The binder covered a largely hydrophobic patch on a bacterial prephenate dehydratase, formed by a helix, the loops at either end of it and the neighboring strands. All structures and effects on binding described here were computed, and none was tested experimentally.

Target sequence: MIIGKNQCPPTGNDKTSIVFSCPDKPGALYRVLKPFFDYQLNLSKIESRPTRRNSWEYNFFIDFHGHQKDPSIQNVLAGLKENTIFLRVLGSYPMSPQNL

Starting minibinder, 93 residues: DEDIDRAIDAIVNFLATLFGGSPSPVRPKRSAFFAAIASDGSLSRLLRKFVRAVAEAAKNGKDPDAAAEAFLESLSPRSFNRLMQLFRRLANQ

Predicted complex (target, then binder):
């Protein structure tokens, strides 16, 4: 995986990594993730941990199939931004073949 | 009970559509889902509450998918993440 390269063009077989935070309230994570589900995006990694600032706010690290330049992905990210405390796209990368 | 059976099917279908992506939906075997419901622990209790909520809604003539969504909207981020991970794990059995 190539991290930090902000000029990886779409290949048609790409992965995007994001980080976001949401409050510890009923429905908060469901509402953040609902656009992914509605656009039928495959979430390949979901990790969470509390933030350093407080124990009631969680960071979620998500990988999904798609490229940040794809129009459908742009719609999903716009919806996420409205439901998150912050949202950052870490990058989009070609999916790496793995022989393990 | 037919109402419980229909609720389980509705929940599995709803979650498979929600989490599975297209065109390859991820769907647990009915037996694996039933075993998870019958187990001990806080997550199994959450599953039983889910089934009960959807069964009650359907018994009252309400849309089981709307009831499933309402149940998911009632969950803390931790509970929702735990449910999602369980469903994906059962689907891989």
């Amino acid at each position: 995986m190539i991290i930090g390269k902000n000029q990886c063009p779409p290949t048609g077989n790409d992965k995007t990594s994001i980080v976001f935070s949401c409050p510890d309230k009923p429905g908060a994570l469901y509402r953040v993730l609902k656009p992914f589900f509605d656009y039928q995006l495959n979430l390949s990694k979901i990790e969470s941990r509390p933030t350093r600032r407080n124990s009631w706010e969680y960071n979620f690290f998500i990988d999904f199939h798609g490229h940040q330049k794809d129009p459908s992905i742009q719609n999903v990210l716009a919806g996420l931004k409205e439901n998150t405390i912050f949202l950052r796209v870490l990058g989009s990368y070609p999916m790496s073949p793995q022989n393990l | 009970d037919e109402d419980i059976d229909r609720a389980i099917d509705a929940i599995v279908n709803f979650l498979a559509t929600l989490f599975g992506g297209s065109p390859s939906p991820v769907r647990p075997k009915r037996s694996a889902f039933f075993a998870a419901i019958a187990s001990d622990g806080s997550l199994s209790r959450l599953l039983r509450k889910f089934v009960r909520a959807v069964a009650e809604a359907a018994k009252n003539g309400k849309d089981p998918d709307a009831a499933a969504e309402a149940f998911l909207e009632s969950l803390s981020p931790r509970s929702f993440n735990r449910l999602m991970q369980l469903f994906r794990r059962l689907a891989n059995q």

At the start, Leu18 and Phe19 in the binder's first helix lay against target Phe37, while its fourth helix covered target Tyr30. The backbones of binder Glu73 and Leu75 hydrogen-bonded to that of target Gly27, and the fifth helix brought Pro77, Phe80, Met84 and Arg88 to the interface. Each mutant was compared with its parent, meaning the best design up to that point.

## Phe80Met

Binder Phe80, in the fifth helix, rested against target Leu29, Tyr30 and Phe37. Replacing it with methionine improved predicted binding, and this mutant became the parent.

Met80 kept target Leu29 and Tyr30 and exchanged Phe37 for Leu33. Binder Phe14 now packed against target Tyr30, Leu33 and Phe37. Meanwhile, target Tyr30 lost its contact with binder Leu18 and its hydrogen bond to binder Glu69, and target Phe37 lost binder Phe19. The slimmer, flexible methionine probably left room for the first helix to settle against the target helix.

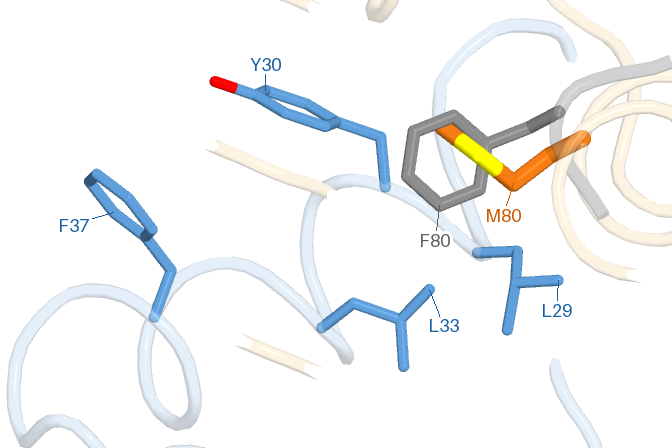
Phe80Met, with the old side chain in gray, the new one in orange, and target Leu29, Tyr30, Leu33 and Phe37 in blue. Only one of the repeated predictions is pictured each time, with dashes for its possible hydrogen bonds; some don't hold up in repeat predictions, and the text doesn't count them.

## Leu72Phe

Leu72, in the binder's fourth helix, touched target Tyr30. Phenylalanine here was predicted to be neutral, so leucine stayed.

The new ring also met Tyr30. A salt bridge formed between binder Glu73 and target Arg31, but binder Pro77 and Met80 lost target Phe60 and Leu33, respectively. These changes may have offset each other.

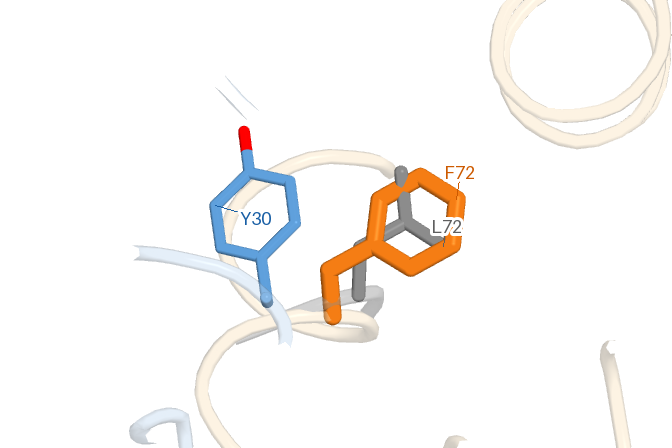
Leu72Phe beside target Tyr30.

## Arg78Lys

Arg78, in the binder's fifth helix, hydrogen-bonded to target Tyr58. With lysine in its place, predicted binding was essentially unchanged, and the parent was retained.

Lys78 preserved the positive charge but only grazed Tyr58, suggesting that the hydrogen bond contributed little.

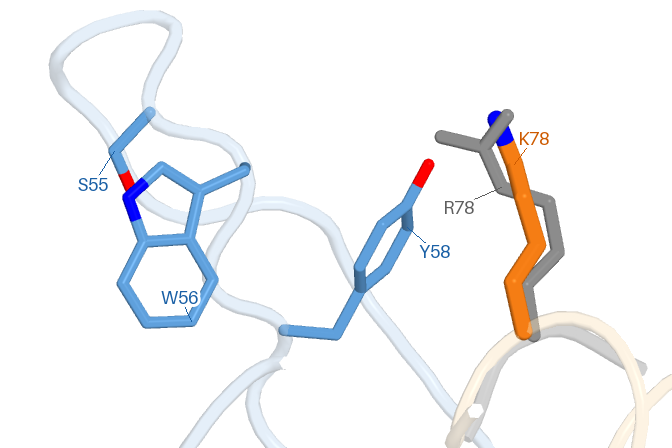
Arg78Lys with target Ser55, Trp56 and Tyr58.

## Phe14Ile

Isoleucine replaced binder Phe14, the first-helix residue spanning target Tyr30, Leu33 and Phe37. Predicted binding was reduced, and the mutant was dropped.

Ile14 reached only Phe37. Binder Met80 also lost target Leu33, although binder Arg78 gained packing against target Tyr58. A shorter, branched side chain apparently could not cover the same surface as the ring, despite being hydrophobic.

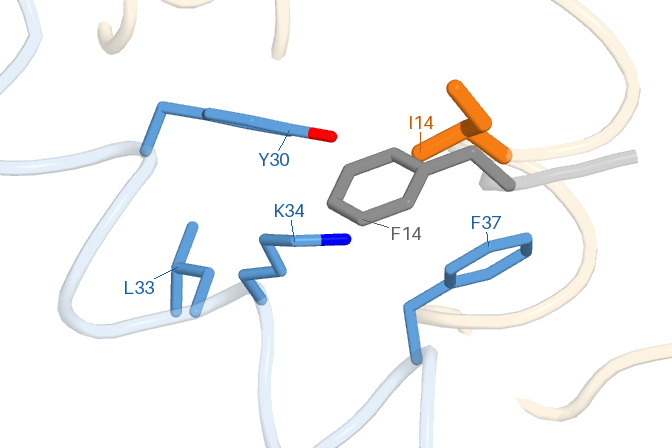
Phe14Ile facing target Tyr30, Leu33, Lys34 and Phe37.

## Leu18Ala

One turn along the first helix, binder Leu18 sat among target Leu33, Phe36, Phe37 and Leu43, and shared a backbone hydrogen bond with Leu43. Trimming it to alanine was predicted to be deleterious, so leucine remained.

The hydrogen bond survived, but the side-chain packing disappeared, and binder Phe14 lost target Leu33. The likely cost was unfilled space in this hydrophobic cluster.

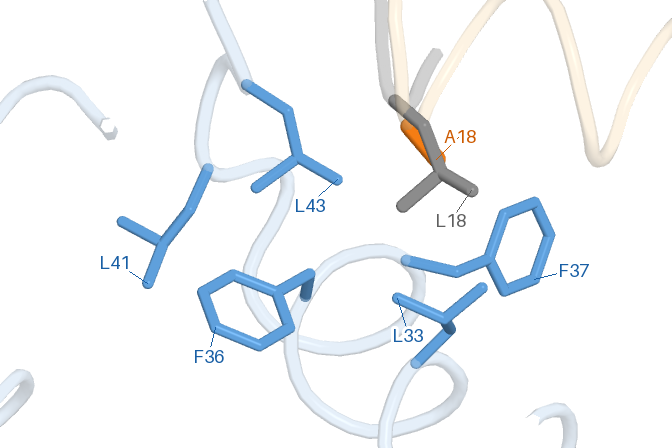
Leu18Ala with target Leu33, Phe36, Phe37, Leu41 and Leu43.

## Met80Arg

Binder Met80, which contacted target Leu29, Tyr30 and Leu33, was changed to arginine. Predicted binding was greatly reduced, and the parent kept methionine.

The mutant could not be placed reliably on the target, so its contacts were unknown. A plausible explanation was the cost of burying a charged group in a nonpolar site that had accommodated both phenylalanine and methionine.

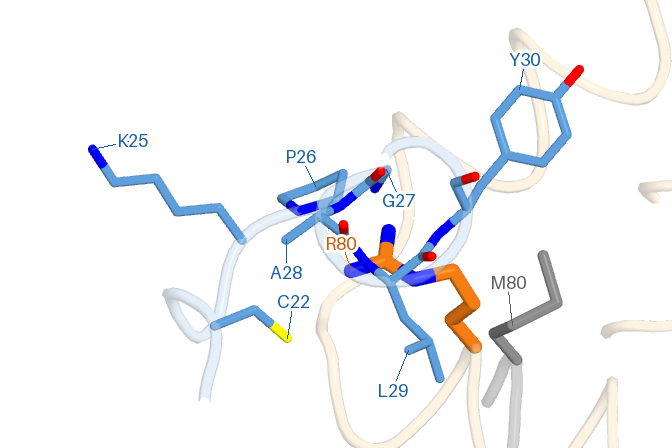
Met80Arg overlaid on the parent's pose, near target Cys22 and Lys25 through Tyr30.

## Ser74Gln

At the end of the binder's fourth helix, Ser74 lightly brushed target Pro26 and Gly27. Glutamine left predicted binding about the same and was not adopted.

Gln74 made equally marginal contact with that loop, so its extra length seemed to find nothing useful.

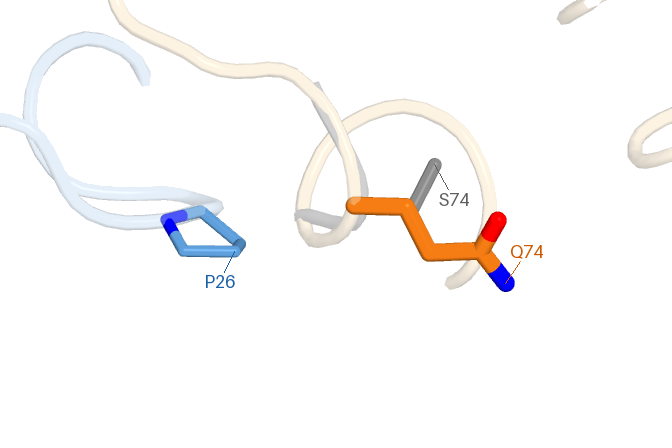
Ser74Gln next to target Pro26.

## Glu69Phe

Binder Glu69, in the fourth helix, leaned on target Tyr30. Its replacement with phenylalanine was predicted to be neutral, leaving the parent in place.

Phe69 packed against the same tyrosine, and binder Glu73 gained a salt bridge to target Arg31. Several binder residues already surrounded Tyr30, perhaps leaving little for another ring to add.

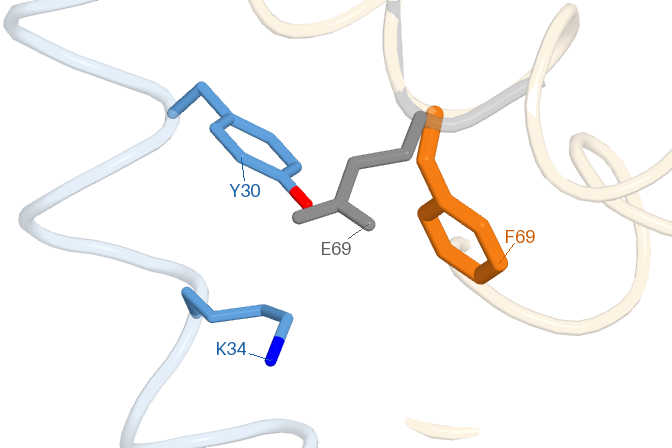
Glu69Phe alongside target Tyr30 and Lys34.

## Phe14Pro

This mutant put proline at binder position 14, where phenylalanine contacted target Tyr30, Leu33 and Phe37. The replacement reduced predicted binding and was discarded.

Pro14 retained only Phe37, and binder Leu18 and Met80 both lost target Leu33. A new hydrogen bond from the backbone of binder Gly21 to target Asn42 did not make up the difference. As with isoleucine, lost coverage was the likely cause, and proline may also have distorted the helix.

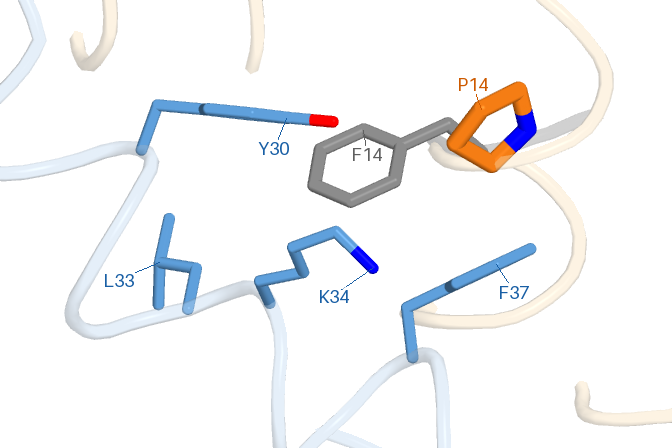
Phe14Pro opposite target Tyr30, Leu33, Lys34 and Phe37.

## Pro23Met

Binder Pro23, in the loop after the first helix, had no consistent contact with the target. Predicted binding was effectively unchanged with methionine, so proline stayed.

Met23 lay along target Leu43, Ser44, Lys45 and Ile46, while binder Pro77 lost target Phe60. That loss, or a more flexible loop, may have canceled the value of the added packing.

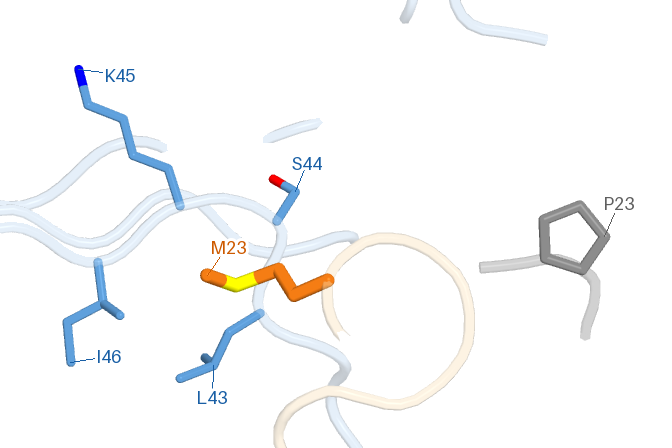
Pro23Met with target Leu43, Ser44, Lys45 and Ile46, the parent overlaid on the mutant's pose.

## Gln85Glu

Gln85, in the binder's fifth helix, hydrogen-bonded to the backbone of target Ile46. Glutamate was predicted to be neutral and was not carried forward.

Glu85 made no lasting target contact. The original bond was probably worth little, as is common where water can take over from a polar partner.

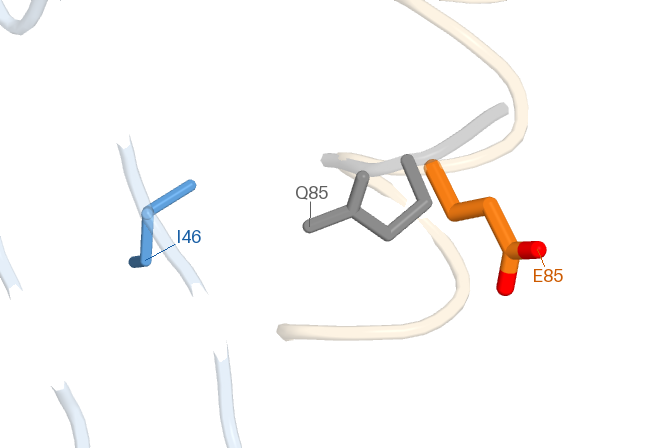
Gln85Glu near target Ile46.

## Leu18Lys

Lysine replaced binder Leu18, whose side chain nestled against target Leu33, Phe36, Phe37 and Leu43. This was predicted to be strongly deleterious, and the parent stood.

No dependable bound arrangement emerged from which to read contacts. Alanine had removed packing here, and lysine presumably added the heavier penalty of bringing a charge into a hydrophobic cluster.

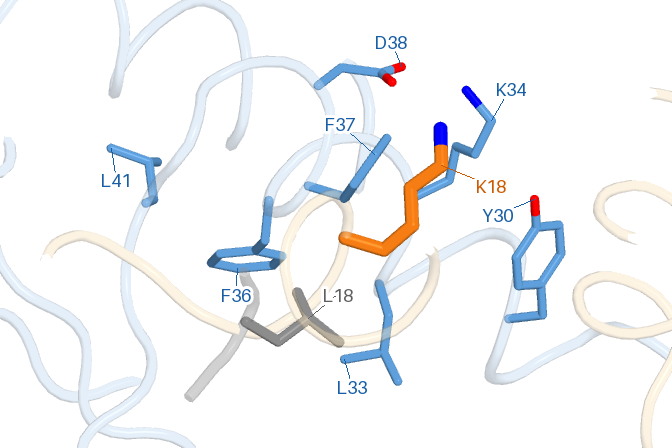
Leu18Lys superimposed on the parent's pose, with target residues including Leu33, Phe36, Phe37 and Leu41.

## Ser76Trp

Binder Ser76, in the loop between the fourth and fifth helices, skimmed target Asp24, Lys25 and Pro26. With tryptophan there, predicted binding was reduced, so serine was kept.

Trp76 packed against those loop residues, and binder Glu69 regained its hydrogen bond to target Tyr30. However, binder Phe14 lost target Tyr30, Leu33 and Phe37. The bulky ring may have tilted the binder, gaining peripheral contact at the expense of central packing.

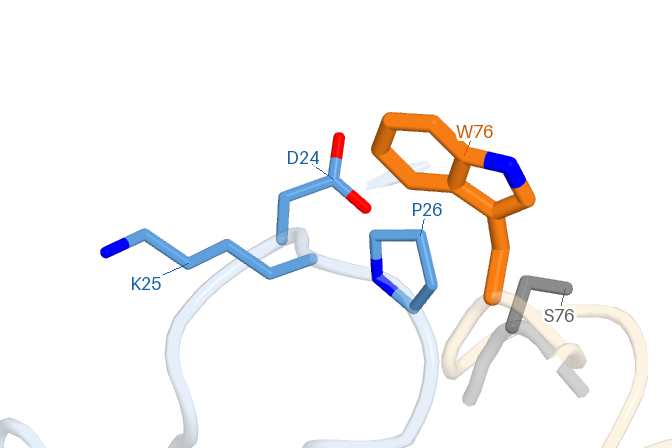
Ser76Trp beside target Asp24, Lys25 and Pro26.

## Asn81Phe

Asn81, in the binder's fifth helix, hydrogen-bonded to target Ser48 and touched target Phe60. Phenylalanine was predicted to be beneficial, and this mutant, which also carried Met80, became the parent.

Phe81 gave up the hydrogen bond but packed across target Ile46, Glu47, Ser48 and Phe60. Covering this partly hydrophobic strand surface with a broad ring was probably worth more than the polar interaction.

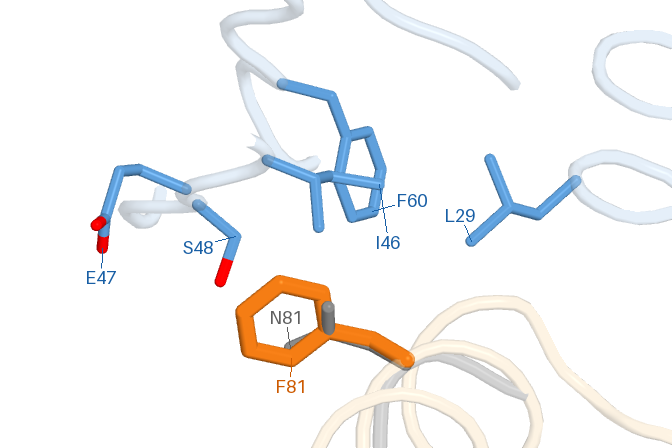
Asn81Phe with target Leu29, Ile46, Glu47, Ser48 and Phe60.

## Arg6Val

Binder Arg6, early in the first helix, had no persistent partner on the target. Changing it to valine reduced predicted binding, and arginine was retained.

Val6 had no such partner either. Elsewhere, binder Phe14 lost target Leu33 and Phe37, binder Leu18 lost target Leu33, and binder Met80 gained target Tyr30. Direct contacts at position 6 did not explain the result, but valine is a poor helix former and may have disturbed the helix carrying Phe14 and Leu18.

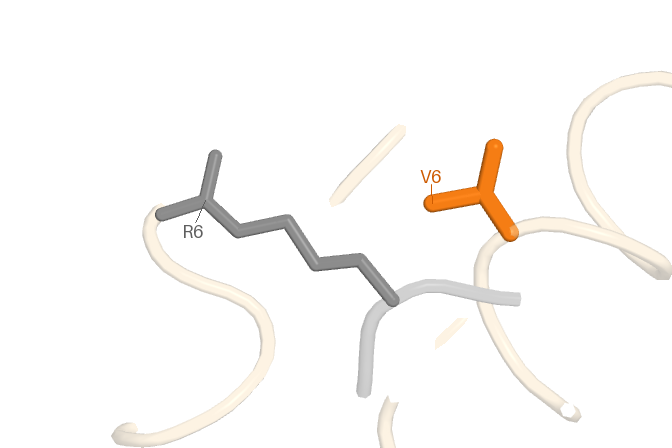
Arg6Val, with no target residue close enough to be shown.

## Phe14Glu

In this parent, binder Phe14 lay against target Tyr30, Leu33, Lys34 and Phe37. Glutamate in its place was predicted to be deleterious and was rejected.

Glu14 only brushed Tyr30 and Phe37. Binder Thr17 lost target Phe37, and binder Leu18 and Met80 lost target Leu33, though Met80 picked up target Tyr30. The charge probably suited this surface poorly, but the isoleucine and proline results pointed to loss of the ring as the shared problem.

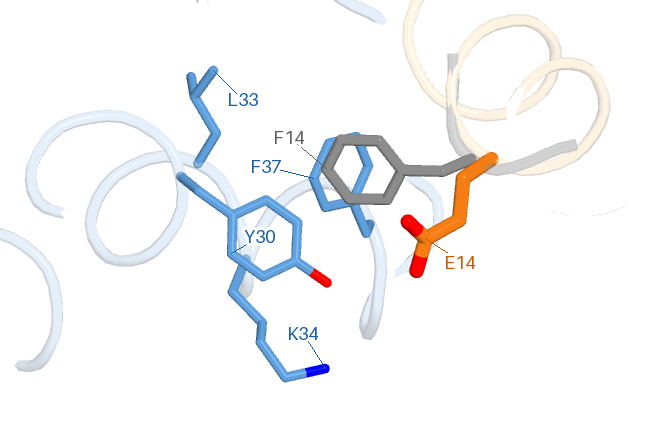
Phe14Glu with target Tyr30, Leu33, Lys34 and Phe37.

## Arg78Lys alongside Phe81

Binder Arg78 still hydrogen-bonded to target Tyr58 when lysine was tried in the Phe81 background. Predicted binding showed no appreciable change, so arginine stayed.

Lys78 again made only glancing contact with Tyr58, supporting the inference that this bond was dispensable.

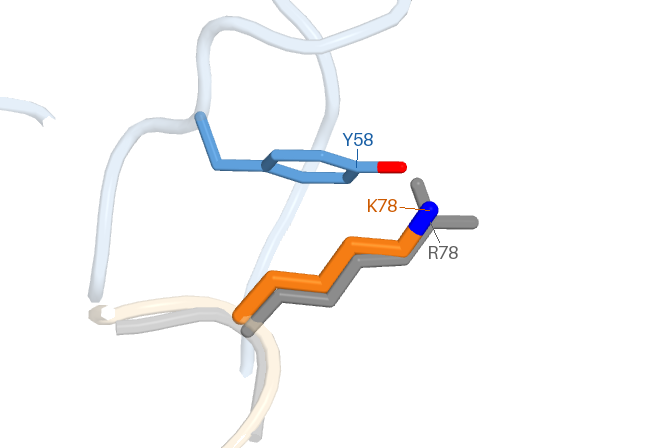
Arg78Lys next to target Tyr58.

## Gly21Phe

Binder Gly21, in the loop after the first helix, just reached target Asn42. Replacing it with phenylalanine was predicted to be neutral, and the parent was kept.

Phe21 found no stable contact with the target, presumably because its ring remained in solvent.

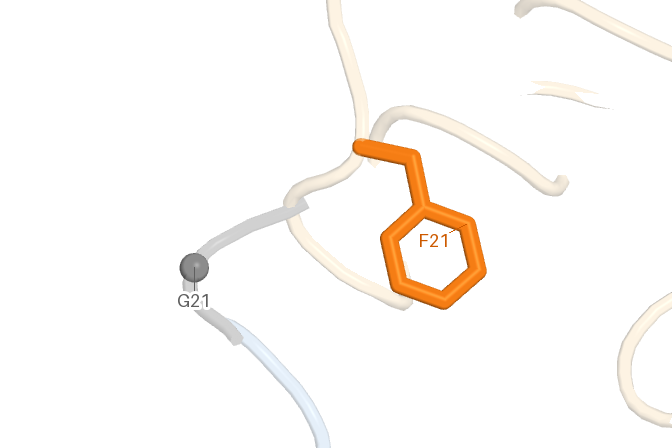
Gly21Phe, with the parent overlaid on the mutant's pose and no target residue near enough to draw.

## What the predictions favored

The best design combined Phe80Met and Asn81Phe, and its predicted binding was greatly improved over the start, with a confidently modeled interface.

Final sequence: DEDIDRAIDAIVNFLATLFGGSPSPVRPKRSAFFAAIASDGSLSRLLRKFVRAVAEAAKNGKDPDAAAEAFLESLSPRSMFRLMQLFRRLANQ

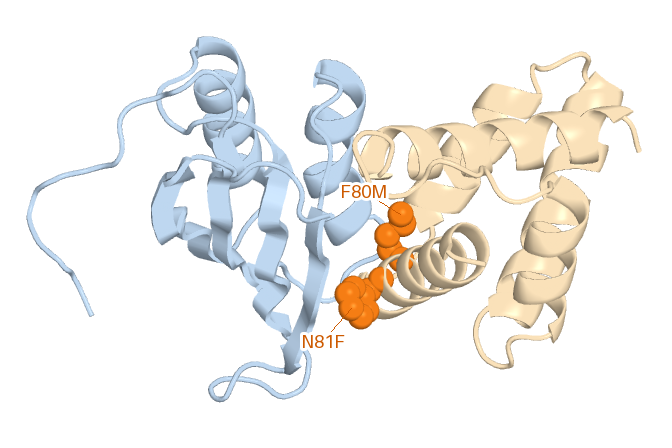
The final complex, with the target in pale blue, the binder in pale orange, and binder Met80 and Phe81 as orange spheres.

The predictions favored well-fitted hydrophobic side chains over the target helix and adjacent strands. Binder position 14 did best with an aromatic ring spanning target Tyr30, Leu33 and Phe37, and position 18 with leucine filling the cluster around target Phe36 and Leu43. Position 80 preferred flexible methionine against target Leu29 and Leu33, while position 81 preferred phenylalanine over target Ile46 and Phe60.

Binder Thr17, Phe19, Pro77 and Met84 added packing, and binder Glu73 and Leu75 held the backbone of target Gly27, but none of these was varied. Binder positions 69 and 72 tolerated phenylalanine without predicted gain, and the hydrogen bonds from positions 78 and 85 each appeared expendable.

The predictions argued most strongly against positive charge at binder positions 18 and 80. They also disfavored shrinking Leu18, removing the ring of Phe14, placing tryptophan at position 76 and putting valine at position 6. Added contacts at the rim brought no predicted benefit, and every replacement that cost binder Phe14 some of its packing came with reduced predicted binding.